Side-chain edits in a nanobody designed against a NUDIX hydrolase

The target was a NUDIX hydrolase from Pseudomonadota.

Target sequence: MTPHLILIHKQSTSGRVRFLRFPHGVVGLAPLPAGTTVREDALPTVCAHPAAALQEVSAHLGIPVTNMASEAEFQAWVDSPDGPRQVMLAAFTTIDPPFDAAAAHDCKFIAMTEARGLPATELALMRKVYEYVLG

Starting nanobody, numbered sequentially: EVQLVESGGGLVQAGGSLRLSCAASGFQDDKWWFDWYRQAPGKQRVVVASIIGRNITDYSNSVKGRFTISRDNAKNTVYLQMNSLKPEDTAVYYCAALDSIPSEWWINEYWGQGTQVTVSS

In silico complex, binder last:
Amino acid sequence: MTPHLILIHKQSTSGRVRFLRFPHGVVGLAPLPAGTTVREDALPTVCAHPAAALQEVSAHLGIPVTNMASEAEFQAWVDSPDGPRQVMLAAFTTIDPPFDAAAAHDCKFIAMTEARGLPATELALMRKVYEYVLG
Amino acid sequence: EVQLVESGGGLVQAGGSLRLSCAASGFQDDKWWFDWYRQAPGKQRVVVASIIGRNITDYSNSVKGRFTISRDNAKNTVYLQMNSLKPEDTAVYYCAALDSIPSEWWINEYWGQGTQVTVSS
């Protein structure tokens, strides 16, 4: 199964949440298949490889794994045409978003007001993340 | 059917305040994502404020600290309180609602007709 991970940064002073956006959207490292829907029900709690997903992001962005932490209590599942998939959440632990590393890999950090235009499934997942972090 | 109707626009002096209202009908749940957009003459339409649910909000840098988005669930109305208005805030303001239903792989998008805000020097 291709791992799916959403990465955020929460500014400690303002509480503002930003999402790392890859060229295709906020669900990394690979896009969700077309026809994917987000589940609302209580679902399995365990990602099989949270450490592996963080290592892959670390290698892709050139950011130390120690600058990221998984949000293990976040639980999101999607139904894709090829079966259910888990979407995990992690946060950068740095004071500021790693803007330079993101820009170097054609990524950028986006805020809530910059989310329009993303796929419907990603907007639904972003809403779940906002409710988890700020709700 | 979802309908959005803006009101509260008008002419105001710089430094003044206005409160825009977006009356929404046809809501079926509280998971809607509402935006206030504005479009200045000759410019692209941009989001200035967003709200998810009751109180999860964010603002563009150009309005942060001056504008406040809020929602009154009892009246099914989303508000934009605009304080310390500047001439560059002159625009048509639109309320938009995004129906990101998790069980659907498409998205429904709803727009109001717009309300003109003009800020004089």

All structures and effects on binding were computational predictions, and none was measured.

1. With p.Ser100Ile + p.Ile107Val in CDR3, predicted binding came out stronger than for the starting design. Ser100 had only grazed target Ala124 and Arg127, whereas Ile100 packed against target Leu123 and Ala124 and hydrogen-bonded through its backbone to Arg127. Val107 kept the contact of Ile107 with target Ala120 but no longer reached Leu123. Better nonpolar coverage of this helix may explain the gain, although neither edit was tested alone. This candidate became the parent.

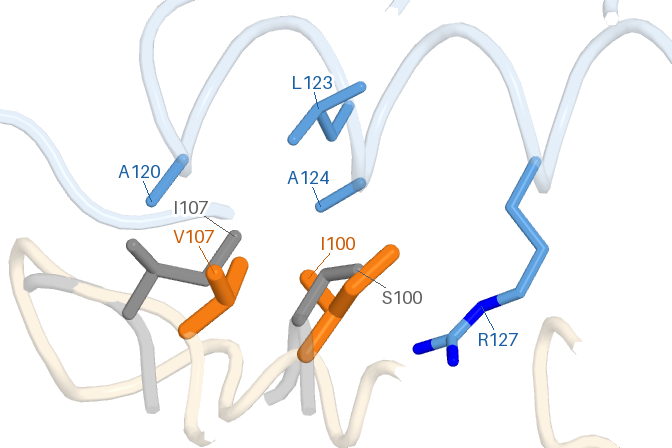
The p.Ser100Ile + p.Ile107Val edits, with old side chains in gray, new ones in orange, and target Ala120, Leu123, Ala124 and Arg127 in blue. These views use one predicted model apiece and draw its polar contacts as dashes; the text follows the consensus of the predictions, so the two can differ.

2. Once p.Asp58Ile + p.Trp105Tyr was introduced, the nanobody became a far weaker predicted binder. In CDR2, Asp58 had formed a salt bridge with target Arg16 and a hydrogen bond to the backbone of target Met112, neither of which an isoleucine side chain can make. In CDR3, Trp105 had rested on target Ala34 and Gly35. The candidate could not be placed reliably on the target, so its new contacts were unknown, and it was dropped.

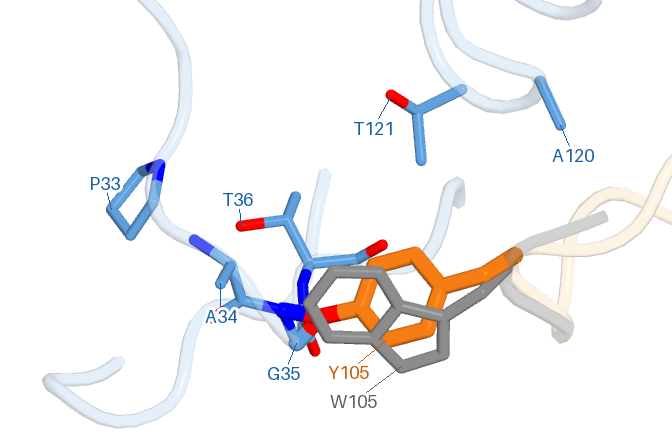
The p.Trp105Tyr edit with target Pro33, Ala34, Gly35, Thr36, Ala120 and Thr121.

3. The p.Trp105Ala candidate was flagged as tighter than the parent in the prediction. Tryptophan's contacts with target Ala34 and Gly35 gave way to glancing ones with target Thr36, Thr37, Ala120 and Thr121. These contacts did not explain the gain, though a small residue may have let CDR3 settle more easily beside the target loop. The edit was carried forward.

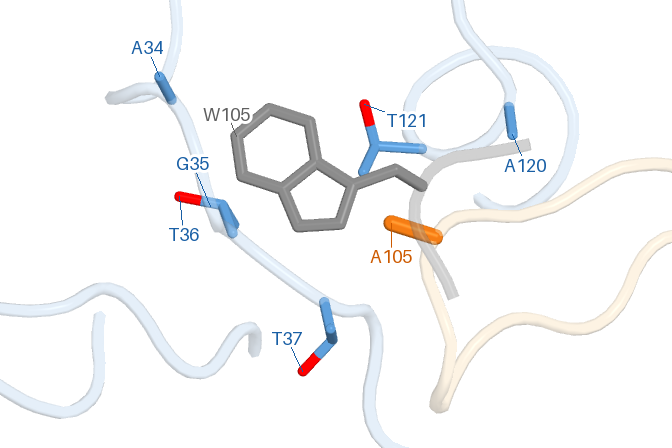
The p.Trp105Ala edit with target Ala34, Gly35, Thr36, Thr37, Ala120 and Thr121.

4. The binder received p.Gln28Ile + p.Trp106Arg, and the computed outcome was an improvement. Position 28 in CDR1 had no persistent target contact before or after, and position 106 in CDR3 only brushed target Ala120 in both forms. Elsewhere, binder Lys31 gained a salt bridge with target Glu40. The benefit appeared indirect and could not be assigned to either edit. Both entered the parent.

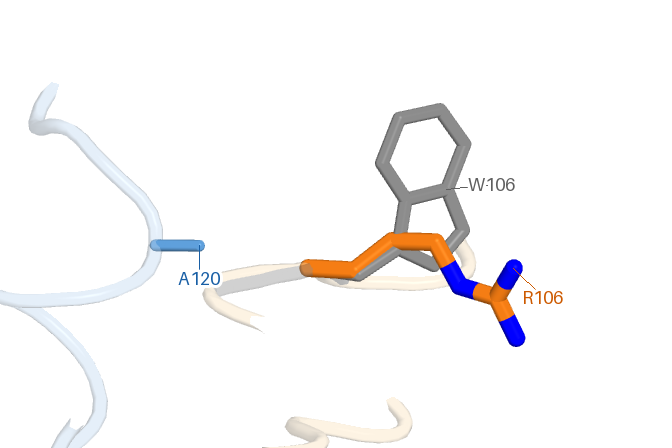
The p.Trp106Arg edit beside target Ala120.

5. The p.Tyr59Phe candidate and the parent were predicted to bind about equally. This CDR2 position hydrogen-bonded to target Arg16 through its backbone in both, which probably made the tyrosine hydroxyl dispensable. Binder Asp58 lost its contact with target Thr113 at no evident cost. The parent was retained.

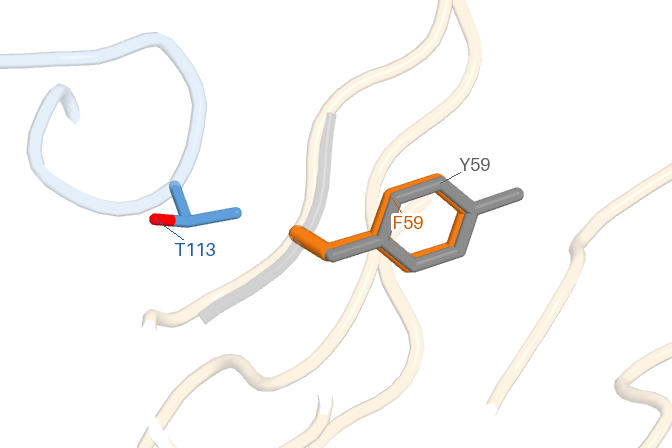
The p.Tyr59Phe edit with target Thr113.

6. With p.Asp58Glu, modelled binding came out weaker than for the parent. Glu58 kept the salt bridge with target Arg16 and additionally touched target Ala111, but lost the hydrogen bond to the target Met112 backbone. The bonds from binder Tyr59 to target Arg16 and from binder Lys31 to target Glu40 also disappeared. Because charge was conserved, the extra methylene probably disturbed the local fit. The edit was not kept.

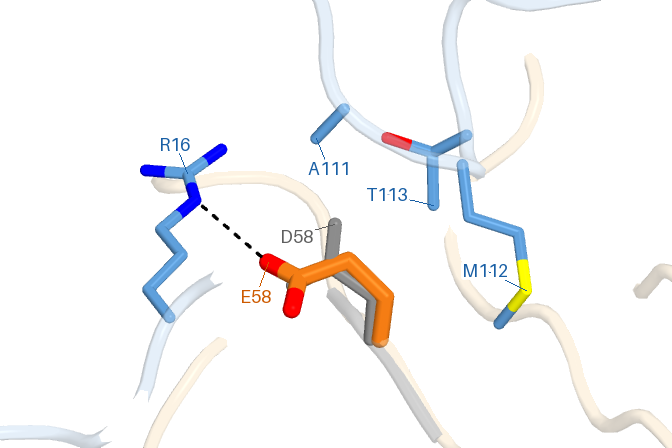
The p.Asp58Glu edit with target Arg16, Ala111, Met112 and Thr113.

7. Once p.Thr57Ser + p.Ile100Val was introduced, the nanobody became a weaker predicted binder. Position 57 in CDR2 only skimmed target Met112 either way. Val100 still lay against target Leu123 and Ala124, but lacked the packing and backbone hydrogen bond that Ile100 had made with target Arg127. Binder Trp33 and Asp58 also each lost an interaction with Met112. Valine may have been too short, although its effect was not isolated. The parent stood.

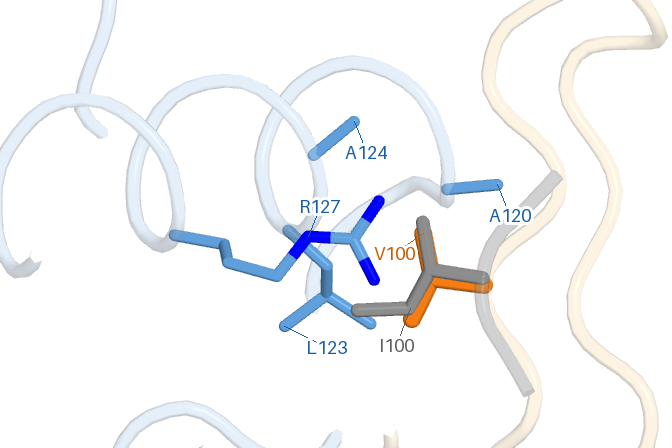
The p.Ile100Val edit with target Ala120, Leu123, Ala124 and Arg127.

8. The p.Lys31Glu + p.Tyr59Thr candidate was flagged as probably indistinguishable from the parent in computed binding. The charge reversal in CDR1 exchanged a salt bridge with target Glu40 for one with target Arg127, while placing Glu31 near the like charge of target Glu131. Backbone hydrogen bonds persisted from position 31 to Arg127 and from position 59 to target Arg16, which may explain the tolerance. Binder Asp58 lost its hydrogen bond to target Met112, suggesting that this bond alone was not decisive. Neither edit was adopted.

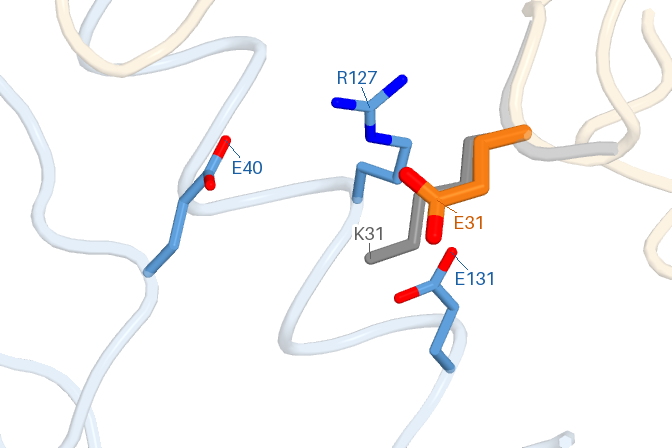
The p.Lys31Glu edit with target Glu40, Arg127 and Glu131.

9. The edits p.Asp35Trp + p.Leu98Glu were made, and the predicted outcome was a steep decline. Target Arg116 had formed a salt bridge with Asp35 in CDR1 and leaned on Leu98 in CDR3. Both new residues packed against it, and Glu98 took over the salt bridge, while binder Ile100 lost its hydrogen bond to target Arg127. A relocated acid beside a bulky ring apparently could not replace the original arrangement. The candidate was discarded.

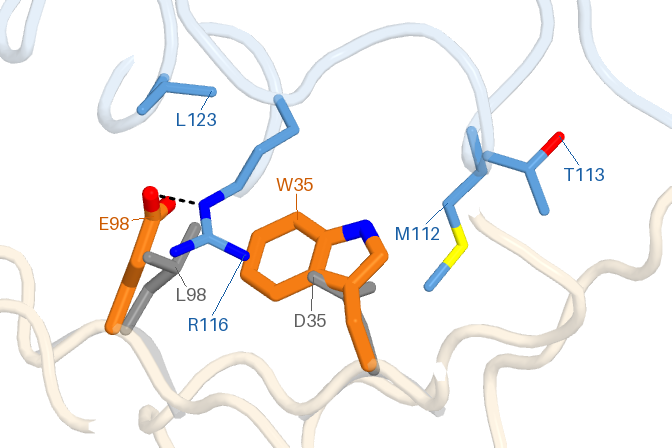
The p.Asp35Trp + p.Leu98Glu edits with target Met112, Thr113, Arg116 and Leu123.

10. Against the parent, the p.Pro102Leu + p.Ala105His candidate was expected to bind far more weakly. Pro102 in CDR3 had contacted target Val38, Glu40 and Ala124 and shared a main-chain hydrogen bond with Val38. Leu102 lost that bond and the Ala124 contact, His105 pressed against target Thr37, and binder Ile100 lost its bond to target Arg127. Loss of proline's rigidity, renewed bulk at 105, or both may have shifted the loop. The parent was unchanged.

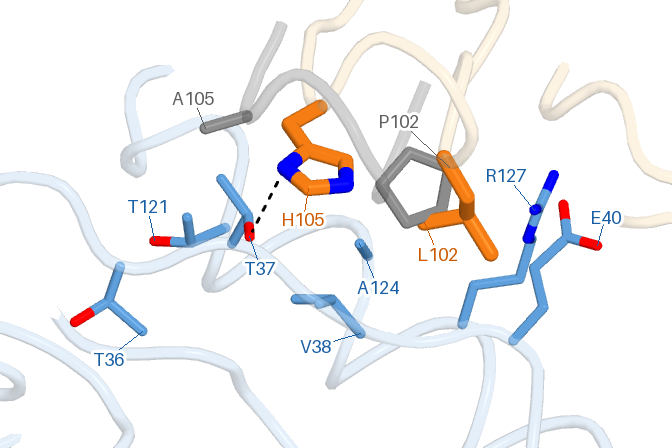
The p.Pro102Leu + p.Ala105His edits with target Thr36, Thr37, Val38, Glu40, Thr121, Ala124 and Arg127.

11. With p.Asp35Ser + p.Tyr59Arg, predicted binding came out much weaker than for the parent. No dependable binding geometry emerged, so only the former contacts offered clues. Serine removed the charge that had paired with target Arg116, and arginine added a positive charge at a position that had bonded to target Arg16. Either could have been costly, and neither was kept.

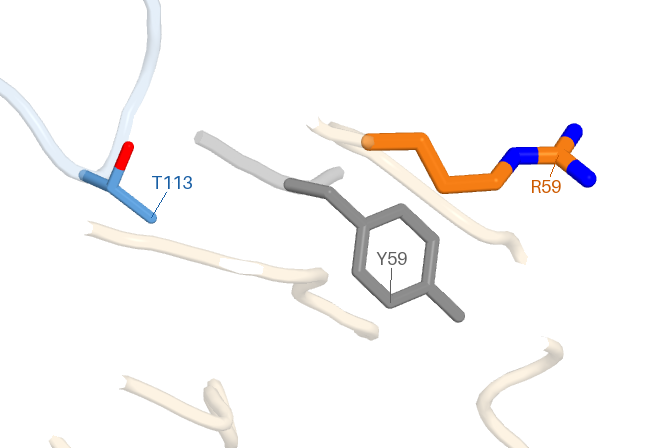
The p.Tyr59Arg edit with target Thr113.

12. Once p.Trp33Pro + p.Ser103Gly was introduced, the nanobody became a far weaker binder in the prediction. Trp33 in CDR1 had covered target Met112, Ala115, Arg116 and Leu123, whereas Ser103 in CDR3 had scarcely reached target Thr37 and Val38. The new complex was too uncertain to interpret. Losing the broad indole surface was a plausible cause, although proline and glycine can also alter backbone shape. The parent was retained.

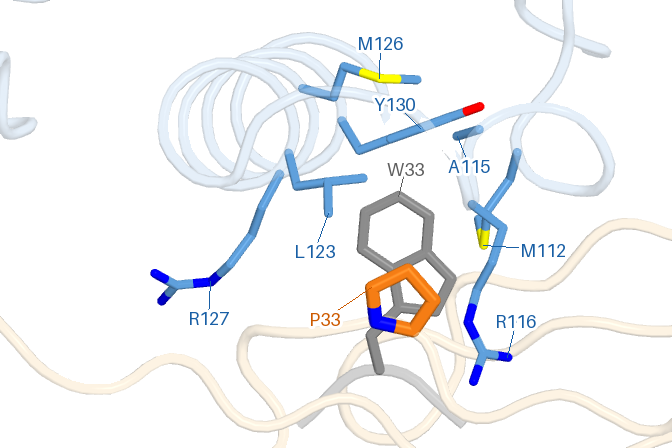
The p.Trp33Pro edit with target Met112, Ala115, Arg116, Leu123, Met126, Arg127 and Tyr130.

13. The p.Trp33Asn + p.Asp58Glu candidate was flagged as far looser than the parent in modelled binding. Small, polar Asn33 replaced the tryptophan's packing with marginal contacts to target Met112 and Arg127. Glu58 hydrogen-bonded to target Tyr130 and no longer paired with target Arg16. The decline exceeded that for p.Asp58Glu alone, suggesting a further cost from losing Trp33. The candidate was dropped.

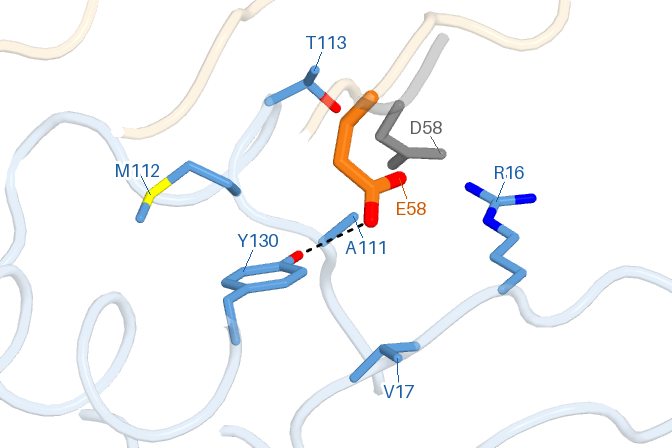
The p.Asp58Glu edit with target Arg16, Val17, Ala111, Met112, Thr113 and Tyr130.

14. The binder received p.Ile52Leu + p.Pro102Arg, and the computed outcome was a large decline. Leu52 in CDR2 preserved the contacts with target Met112, Arg127 and Tyr130. Arg102 gained a salt bridge with target Glu40, but lost the main-chain bond to target Val38 and approached the positive charges of target Arg127 and Lys128. As in candidate 10, binder Ile100 lost its bond to Arg127, consistent with proline shaping CDR3, though Leu52 may also have contributed. Neither edit was kept.

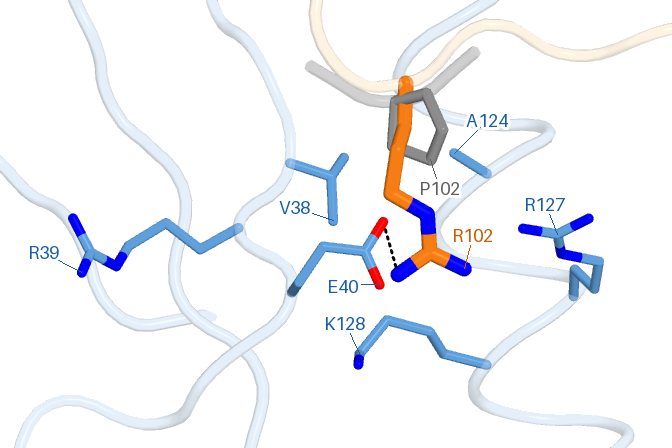
The p.Pro102Arg edit with target Val38, Arg39, Glu40, Ala124, Arg127 and Lys128.

15. Compared with the parent, the p.Asp35Tyr + p.Ile52Pro candidate was predicted to bind much more weakly. Tyr35 lay against target Thr113 and Arg116 but could not reproduce the aspartate's salt bridge. Pro52 retained target Met112 while losing target Arg127 and Tyr130. The missing charge and the reduced packing were both plausible causes. The parent stood.

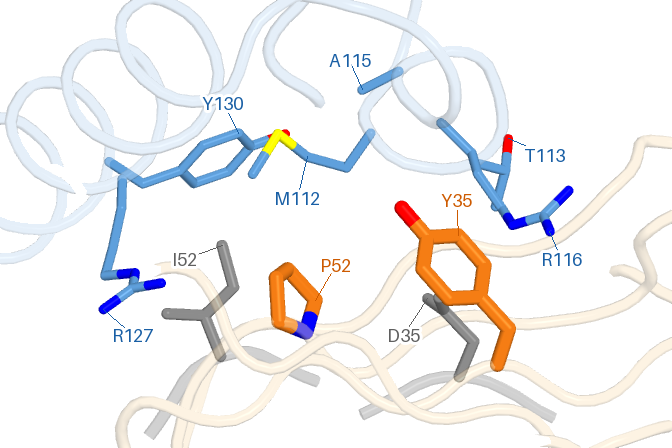
The p.Asp35Tyr + p.Ile52Pro edits with target Met112, Thr113, Ala115, Arg116, Arg127 and Tyr130.

16. With p.Trp32Phe + p.Ser103Asn, computed binding came out about equal to the parent's. Before and after, position 32 in CDR1 only grazed target Arg127, as position 103 did target Thr37 and Val38, so both seemed peripheral. The salt bridge from binder Lys31 to target Glu40 was lost without an apparent penalty. The edits were not carried forward.

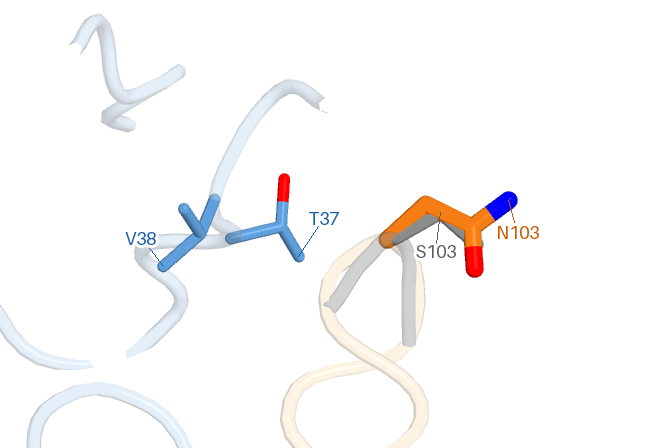
The p.Ser103Asn edit with target Thr37 and Val38.

Candidate 4 was the best design overall, carrying p.Gln28Ile + p.Ser100Ile + p.Trp105Ala + p.Trp106Arg + p.Ile107Val. Its interface was modelled with confidence, and its predicted binding was far better than that of the starting design.

Final sequence: EVQLVESGGGLVQAGGSLRLSCAASGFIDDKWWFDWYRQAPGKQRVVVASIIGRNITDYSNSVKGRFTISRDNAKNTVYLQMNSLKPEDTAVYYCAALDIIPSEARVNEYWGQGTQVTVSS

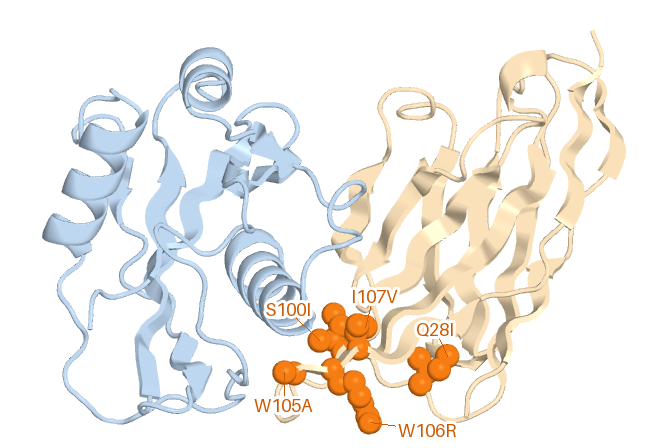
The final complex, with the target in pale blue, the binder in pale orange and side chains that differ from the start as orange spheres.

Against this target, the predictions favored nonpolar coverage of Met112 and the helical surface from Ala120 to Leu134. The binder supplied it with a large aromatic residue at 33 and isoleucines at 52, 56 and 100. They also favored short acidic side chains facing two target arginines, with binder Asp35 opposite Arg116 and binder Asp58 opposite Arg16, where even glutamate fell short. In CDR3, they preferred a small residue at 105 and proline at 102, whose backbone bonded to target Val38. Only the preferences at 58 and 105 rested on single edits; the others were inferred from paired edits or, for 56, from contacts alone.

Binder positions 31, 32 and 103 tolerated the replacements tried, and 59 accepted uncharged ones. The changes to avoid, by these predictions, were removing either aspartate, shrinking the nonpolar side chains at 33, 52 or 100, replacing Pro102, restoring bulk at 105, and adding positive charge beside target Arg16 or Arg127.